# Nanobody substitutions against exodeoxyribonuclease III

The nanobody covers a surface built mostly from loops, mixing aromatic, polar and charged side chains, on exodeoxyribonuclease III from Alphaproteobacteria. All structures and binding effects here come from computation, not laboratory measurement.

Target sequence: MRIATYNVNSIRIRLHCLDQLVQEAKPDVICLQETKVTDDAFPFDHAAELGYPHVAVRGEKSYNGVAILSRHPFEAEERWDWWGQSDSRHLKVQFPDAFELHCFYVPSGGPDPDPEKNPKFAHKLGFLDEMTAWARDAQASGRKIAILGDFNVAPLETDVWNHKKIKRQVGHTPLESEKMATLLDAGGFVDVGRHFVPPEELLFTWWGYRHPQSFQKNYGWRLDHFWVTQPLAAHLQRHQVLSQARAWERPSDHVPVLVDLE

Starting nanobody: QVQLVESGGGLVQPGGRLRLSCAASGFTGIIFSMQWYRQSPGTERELVAAINMFDGSTDYGDSVKGRFTISRDNAKTTVYLEMNSLKPEDTATYYCSAGLFKDQYWGRGTQVTVSS

Structure prediction before any mutation:
């Protein structure tokens, strides 16, 4: 089973990017973030034409939004609220006799790394803390779980193009990196990207649109993650970043991340 | 409170020049890039120039390459736009913008009018 996570940055604008992902990688499951459409406006017919008849959606107009598109049937579709917010940042499904999958769109955190002055940063930190509390309970269950999506944190020094210059920027602050490490440990998760690619090597998934020549100069960040519990980690086969997606016509600022499970 | 303050706009004849300034203040997050955009009535905002605040790398819209130059003074977090060989088509409101991680802030804009 090949699973893709992709912050598509508006599904209506980037249907052609979805088409090209399917053509180039042929994933069995596609998990989307930043769909930016209500449930009613999601392109179900287009997904079905691409070969994904099983679709879970949670969207709102103009921002946020998550979706799971699958060639395979799934069950137990749930929407969880985090930090007391009903925004469209999480979907859960169960693949029968296989594993539980969670699609996350973690808050970006705003520009100011001071949670007392910036409520968007307080929201991000609290969201991560609630994920950590859930992850401790989930670890105790021994279940096969995958969590994935845009976590909006680059936790390692090599997860950004220049650690020394960026270490105070929201997305790569020491506090955010500590919360990611605490979450990883609390759930007993394997970071699939770093399982296959040593922490000394670059593994970027995002290049800002407005940064001059960011993609050409590789001024990237690793913001898109795919984590699995230990029982599921025994089935890991491959991890791939579809970096060429950043050069597609009218691309997302993120690229798809692919994980193969056996 | 974060602010971007543009100055230096005005009326100029075709072939003339102007220098715009944008001063950034009140940011506690790191400004990754600063940009100039412009907008004429009935059109969408278009990128004019951008500068990387870490290494000074620049990028320009096709219509202004060779005529406009973006530069910076990192000591004040101030960026400039030197506009040479101005054309009537350059008439627009010019907006300063600052990019942090995934957020973008905008100034109020300054008017540039190129007319005989």

Numbering runs sequentially along each chain, without an antibody scheme. Substitutions are always in the binder, and each step is compared with the baseline, the best design so far.

## Step 1: I30A, F32H, Q35E

I'd call I30A, F32H and Q35E, all in CDR1, a predicted loss for binding. A30 stays peripheral, and E35 settles against target R210. H32 gives up the phenylalanine's packing on target W161 and H211 for W221 and a hydrogen bond to Q169, possibly a poor trade.

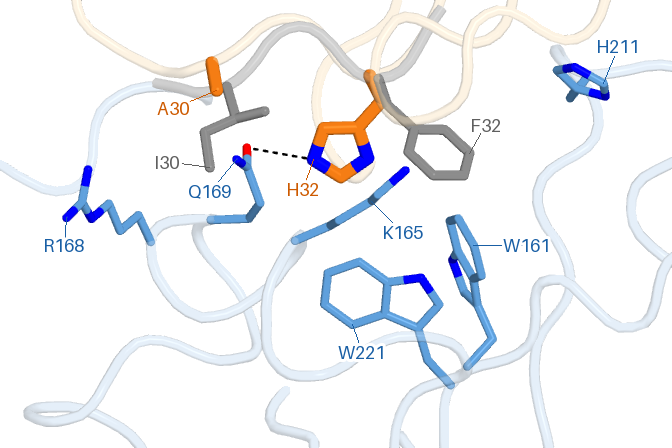
F32H and I30A near target W161, Q169 and H211, with old side chains gray, new ones orange and target residues blue. In every panel, a dashed line is a polar contact in that particular model; the discussion ignores those that don't recur across predictions.

## Step 2: I30E, F32H, I51E

For the I30E, F32H and I51E variant, the interface is predicted to bind worse. E30 and CDR2's E51 only graze the target. H32 hydrogen-bonds to target Q169 and H211 but again leaves W161, while binder F101 again loses Q169. The shared histidine is a suspect, though it is not tested alone.

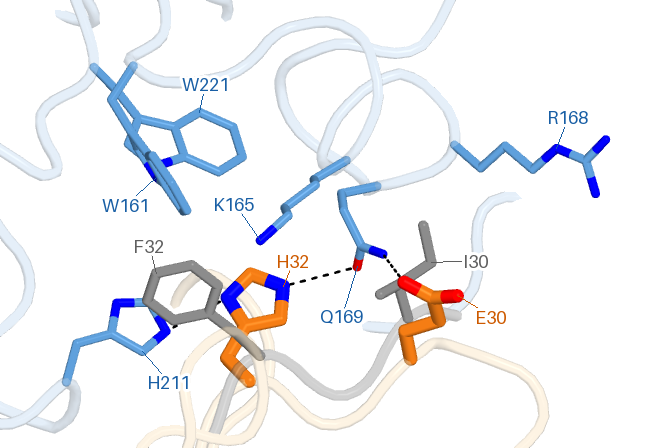
F32H and I30E with target W161, K165, Q169 and H211.

## Step 3: F54Y, D103V

Predicted affinity following F54Y in CDR2 and D103V in CDR3 decreases. Y54 keeps target W161 and K165 and adds Y219, while V103 still rests on target G110 and P111. These contacts don't explain the decline.

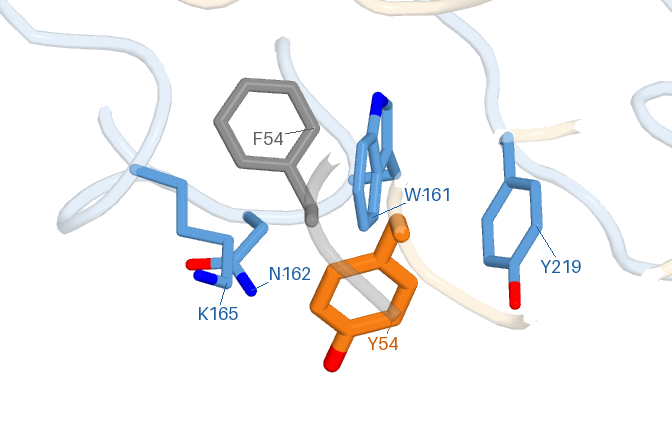
F54Y with target W161, K165 and Y219.

## Step 4: N52I, G99E

N52I in CDR2 with G99E in CDR3 favors binding in the model, and both enter the baseline. I52 extends the asparagine's contact with target H211 to Q213 and Y219. Where glycine made no lasting contact, E99 lies against target G208 and R210 and hydrogen-bonds to the backbone of Y209 and R210. Nonpolar bulk suits ring faces and a carboxylate suits backbone amides, so either may help.

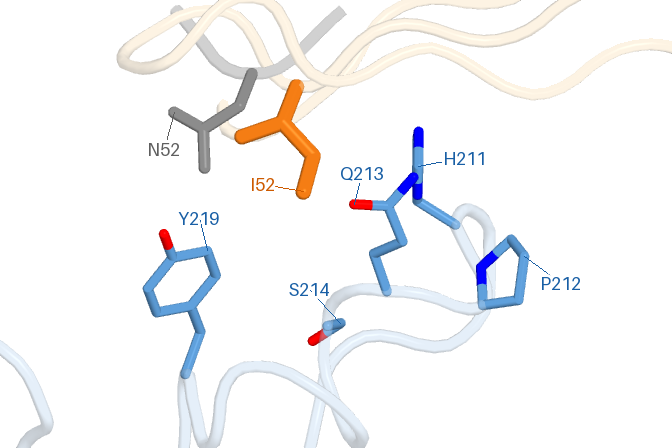
N52I with target H211, Q213 and Y219.

## Step 5: F54L, K102A

Logged F54L in CDR2 and K102A in CDR3. Predicted affinity: worsened. L54 preserves contact with target W161 and K165. Alanine, however, cannot replace the lysine's salt bridge to target D150 or its hydrogen bonds to N152 and H254, the likelier cause.

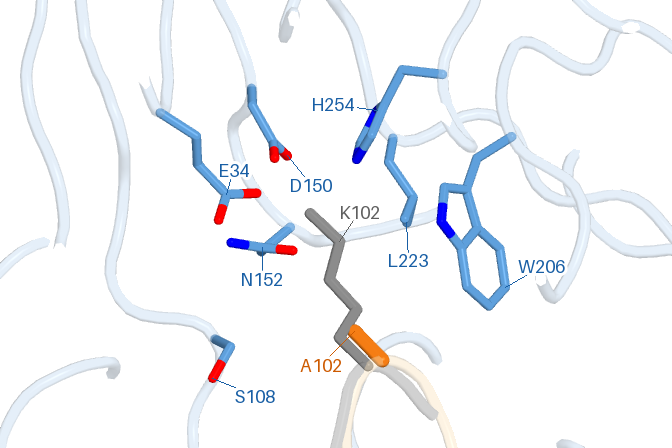
K102A with target D150, N152 and H254.

## Step 6: A50S, E99R, K102G

I'd call A50S in CDR2 with E99R and K102G in CDR3 a large predicted loss. The model cannot place this variant reliably, so its contacts are unknown. A50 previously lay against target H211. Removing the lysine that pairs with target D150 and reversing the charge beside R210 could both hurt.

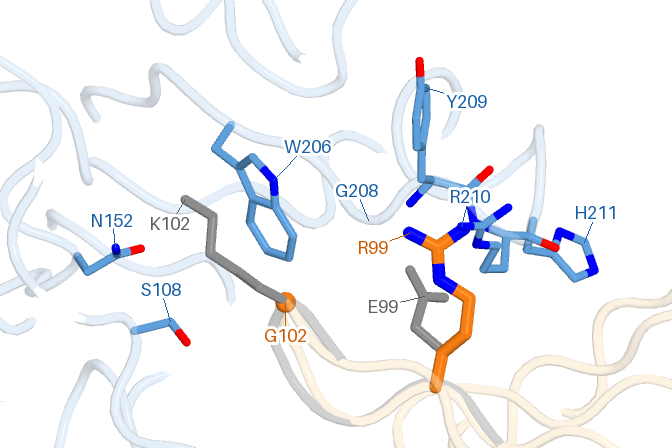
K102G and E99R laid onto the earlier design's pose, with target N152, W206 and R210.

## Step 7: S33V, I52D

With S33V in CDR1 and I52D in CDR2, the interface is expected to bind much worse. V33 gains packing on target R210 and H211. D52 hydrogen-bonds to H211 but loses target Q213 and Y219, and binder F32 slips off target W161, S214 and Y219. A carboxylate may fit poorly among these rings.

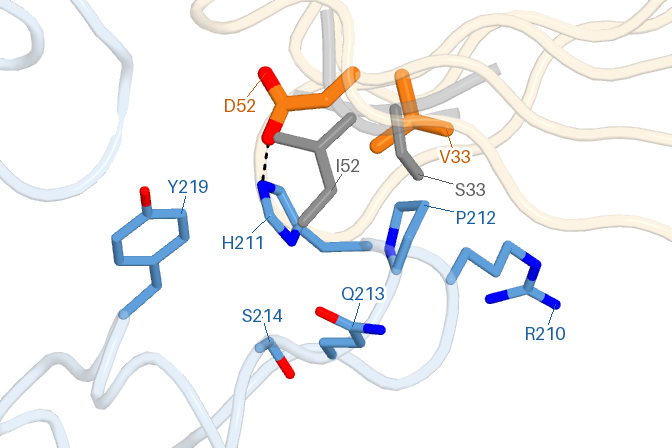
I52D and S33V with target R210, H211 and Y219.

## Step 8: F101Y, Y105W

Computed affinity following F101Y and Y105W in CDR3 is roughly maintained, and the baseline stays. Y101 keeps the pocket formed by target W206, W221 and L223, trading V170 and G171 for hydrogen bonding to N152. W105 sits on target P111 as tyrosine did. Both sites appear to tolerate another aromatic ring.

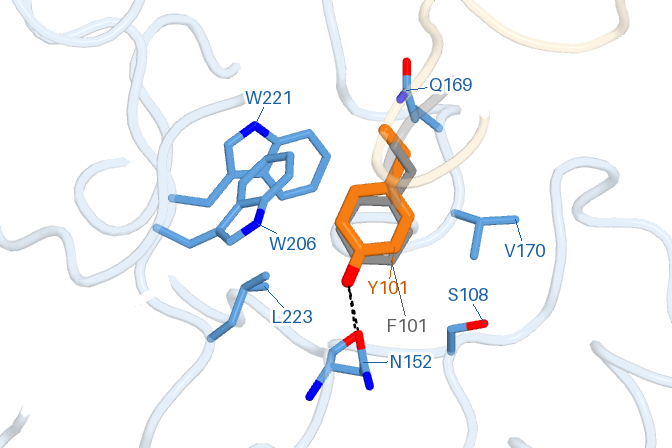
F101Y with target N152, W206, W221 and L223.

## Step 9: E99N, D103N

E99N with D103N in CDR3 is predicted to disfavor binding. N103 gains a hydrogen bond to the backbone of target G110. The shorter, neutral N99 still touches target R210 but loses the backbone hydrogen bonds to Y209 and R210, suggesting that glutamate's reach or charge matters.

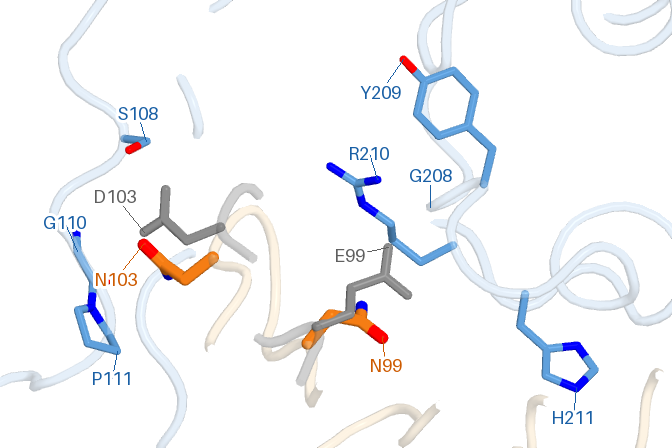
E99N and D103N with target G110, Y209 and R210.

## Step 10: S33W, D59N, Q104R

Logged S33W, D59N and Q104R, one in each CDR. Predicted affinity: sharply worsened. Bulky W33 meets target H211, and N59 leaves target P212. R104 replaces glutamine's hydrogen bond to target R210 with a nearby positive charge, so repulsion plausibly contributes.

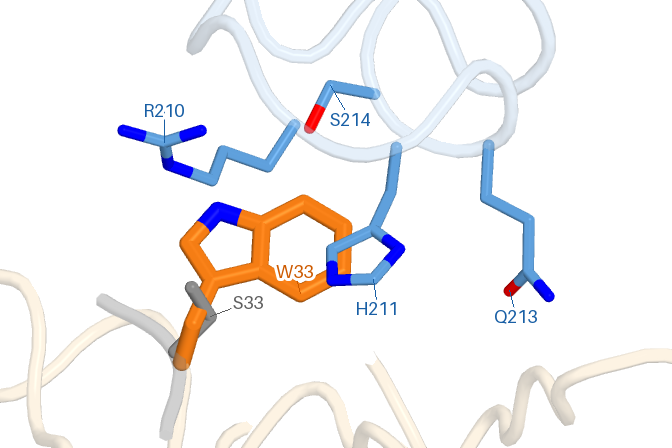
S33W with target R210, H211 and Q213.

## Step 11: F32H, D55L

I'd call F32H in CDR1 with D55L in CDR2 about neutral for predicted binding, and neither is kept. H32 moves from target W161, S214 and Y219 to I166 and Q169. L55 forfeits a salt bridge to target K217 and a hydrogen bond to Y219, but packs on W161. It may compensate for the departed phenylalanine, which would explain why histidine is tolerated here.

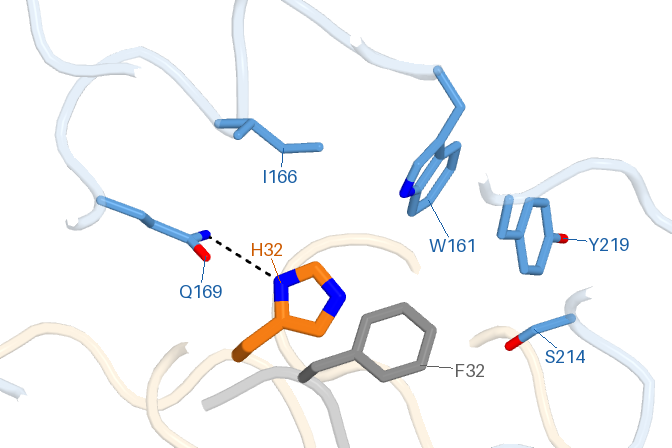
F32H with target W161, I166, Q169 and Y219.

## Step 12: D59I, F101N

For the variant with D59I in CDR2 and F101N in CDR3, modelled binding is far worse. I59 keeps target P212 and adds H211. N101 hydrogen-bonds to target Q169 but vacates the W206, W221 and L223 pocket. A small amide is probably a poor substitute for the ring that filled it.

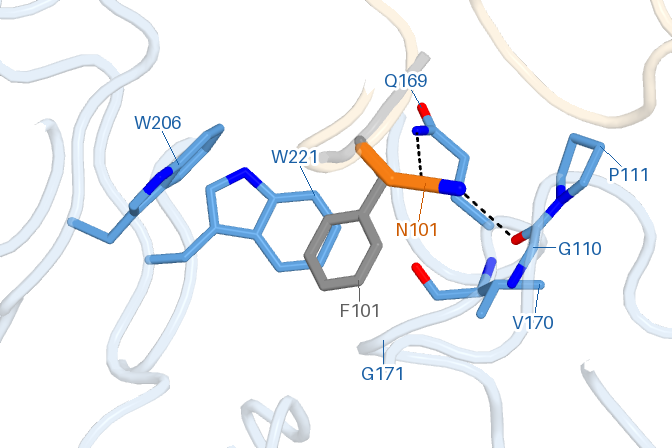
F101N with target Q169, W206 and W221.

## Step 13: I51D, I52P, F101H

Predicted affinity following I51D and I52P in CDR2 and F101H in CDR3 falls steeply. No trustworthy binding arrangement emerges. Charge at 51, which hardly met the target, and proline at 52 could disturb CDR2, while histidine makes the pocket's ring more polar. Their effects cannot be separated.

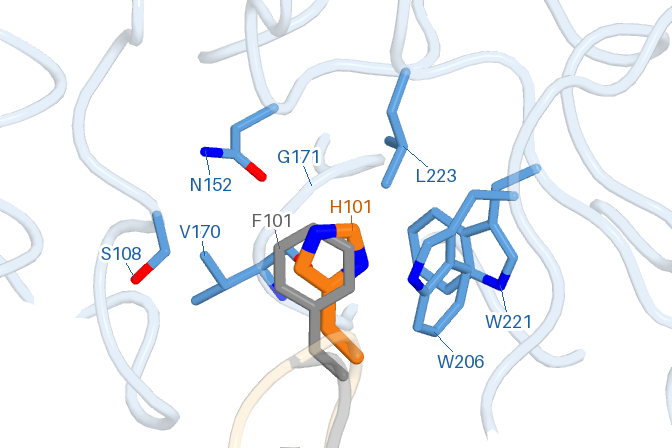
F101H with target W206, W221 and L223.

## Step 14: G29R, F32I

G29R with F32I in CDR1 strongly disfavors binding in the model. R29 remains marginal, near target R168 and Q169. I32 loses the ring's packing on target W161, S214 and Y219, with nothing evident to compensate. Losing glycine's flexibility may also matter.

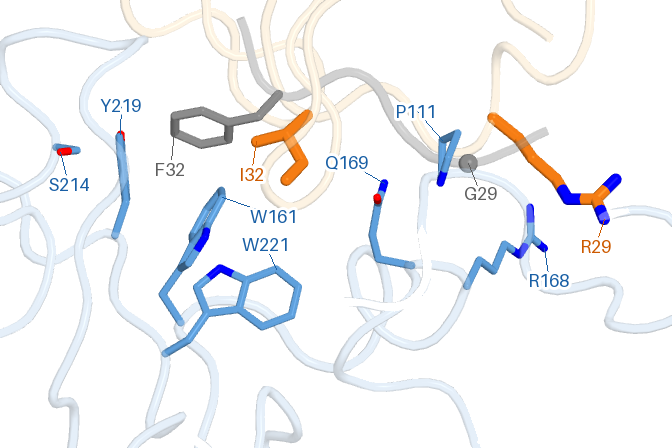
F32I and G29R with target W161, R168 and Y219.

## Step 15: I30R, S57L, Y105W

Logged I30R, S57L and Y105W, one in each CDR. Predicted affinity: improved, and all three join the baseline. R30 keeps a backbone hydrogen bond to target Q169, although its charge approaches K165. W105 stays on target P111. L57 retains the backbone bond to target H211 and swaps serine's hydrogen bond to K217 for packing across H211, Q213, K217 and Y219. That broader coverage is the likeliest benefit, despite binder D55 losing its salt bridge.

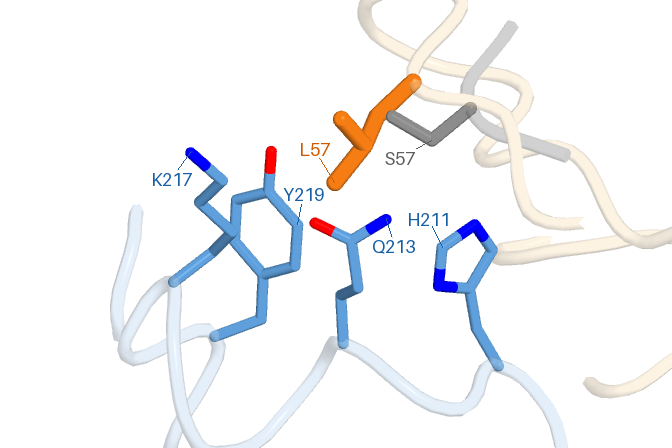
S57L with target H211, Q213, K217 and Y219.

## Step 16: I52V, T58V

I'd call I52V and T58V in CDR2 essentially neutral for predicted binding, so the baseline stands. V52 keeps target H211 but loses Y219, which binder L57 also covers. V58 preserves the hydrogen bond to target Q213, as expected for a bond made through the backbone.

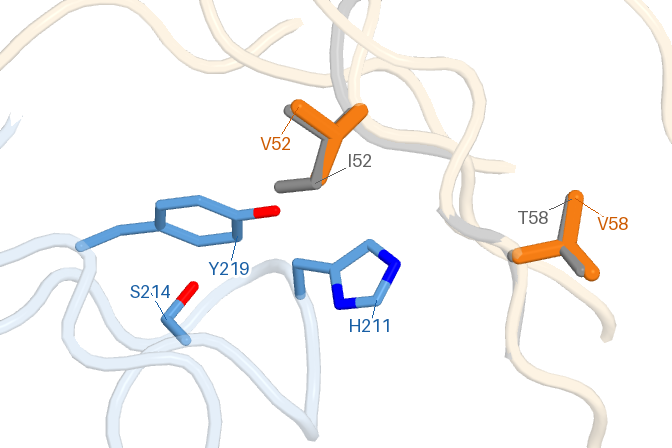
I52V and T58V with target H211, S214 and Y219.

## The resulting design

The best design comes from step 15 and carries I30R, N52I, S57L, G99E and Y105W. It is predicted to bind far better than the start, with a confidently modelled interface.

Final nanobody: QVQLVESGGGLVQPGGRLRLSCAASGFTGRIFSMQWYRQSPGTERELVAAIIMFDGLTDYGDSVKGRFTISRDNAKTTVYLEMNSLKPEDTATYYCSAELFKDQWWGRGTQVTVSS

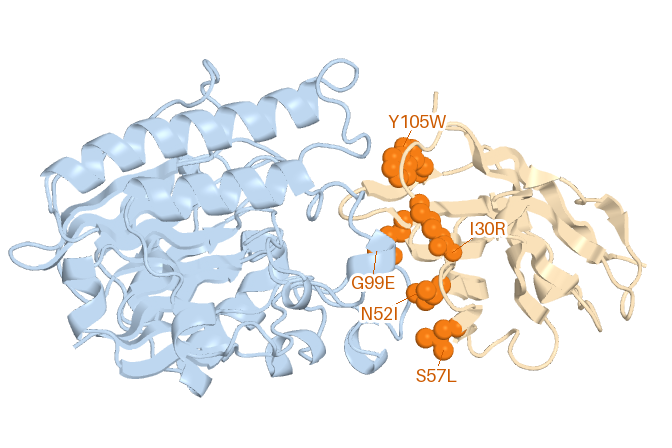
The whole final complex, with the target pale blue, the binder pale orange and side chains that differ from the start as orange spheres.

## What this target wants

The predictions favor a CDR3 with phenylalanine or tyrosine at 101 for the target's W206, W221 and L223 pocket, and lysine at 102 for target D150, N152 and H254. Glutamate at 99 and glutamine at 104 suit the region around target R210, and an aromatic at 105 covers target P111.

In CDR2, they favor isoleucine or valine at 52 and leucine at 57, over the target's H211 and Y219 patch. Target W161 seems to need nonpolar cover, supplied by binder F32 and F54.

The predictions argue against small or strongly polar residues at 101, shortening 102, aspartate or proline at 52, and arginine facing target R210. New hydrogen bonds seldom appear to repay lost packing. Because every step combines substitutions, these preferences for single positions remain inferences.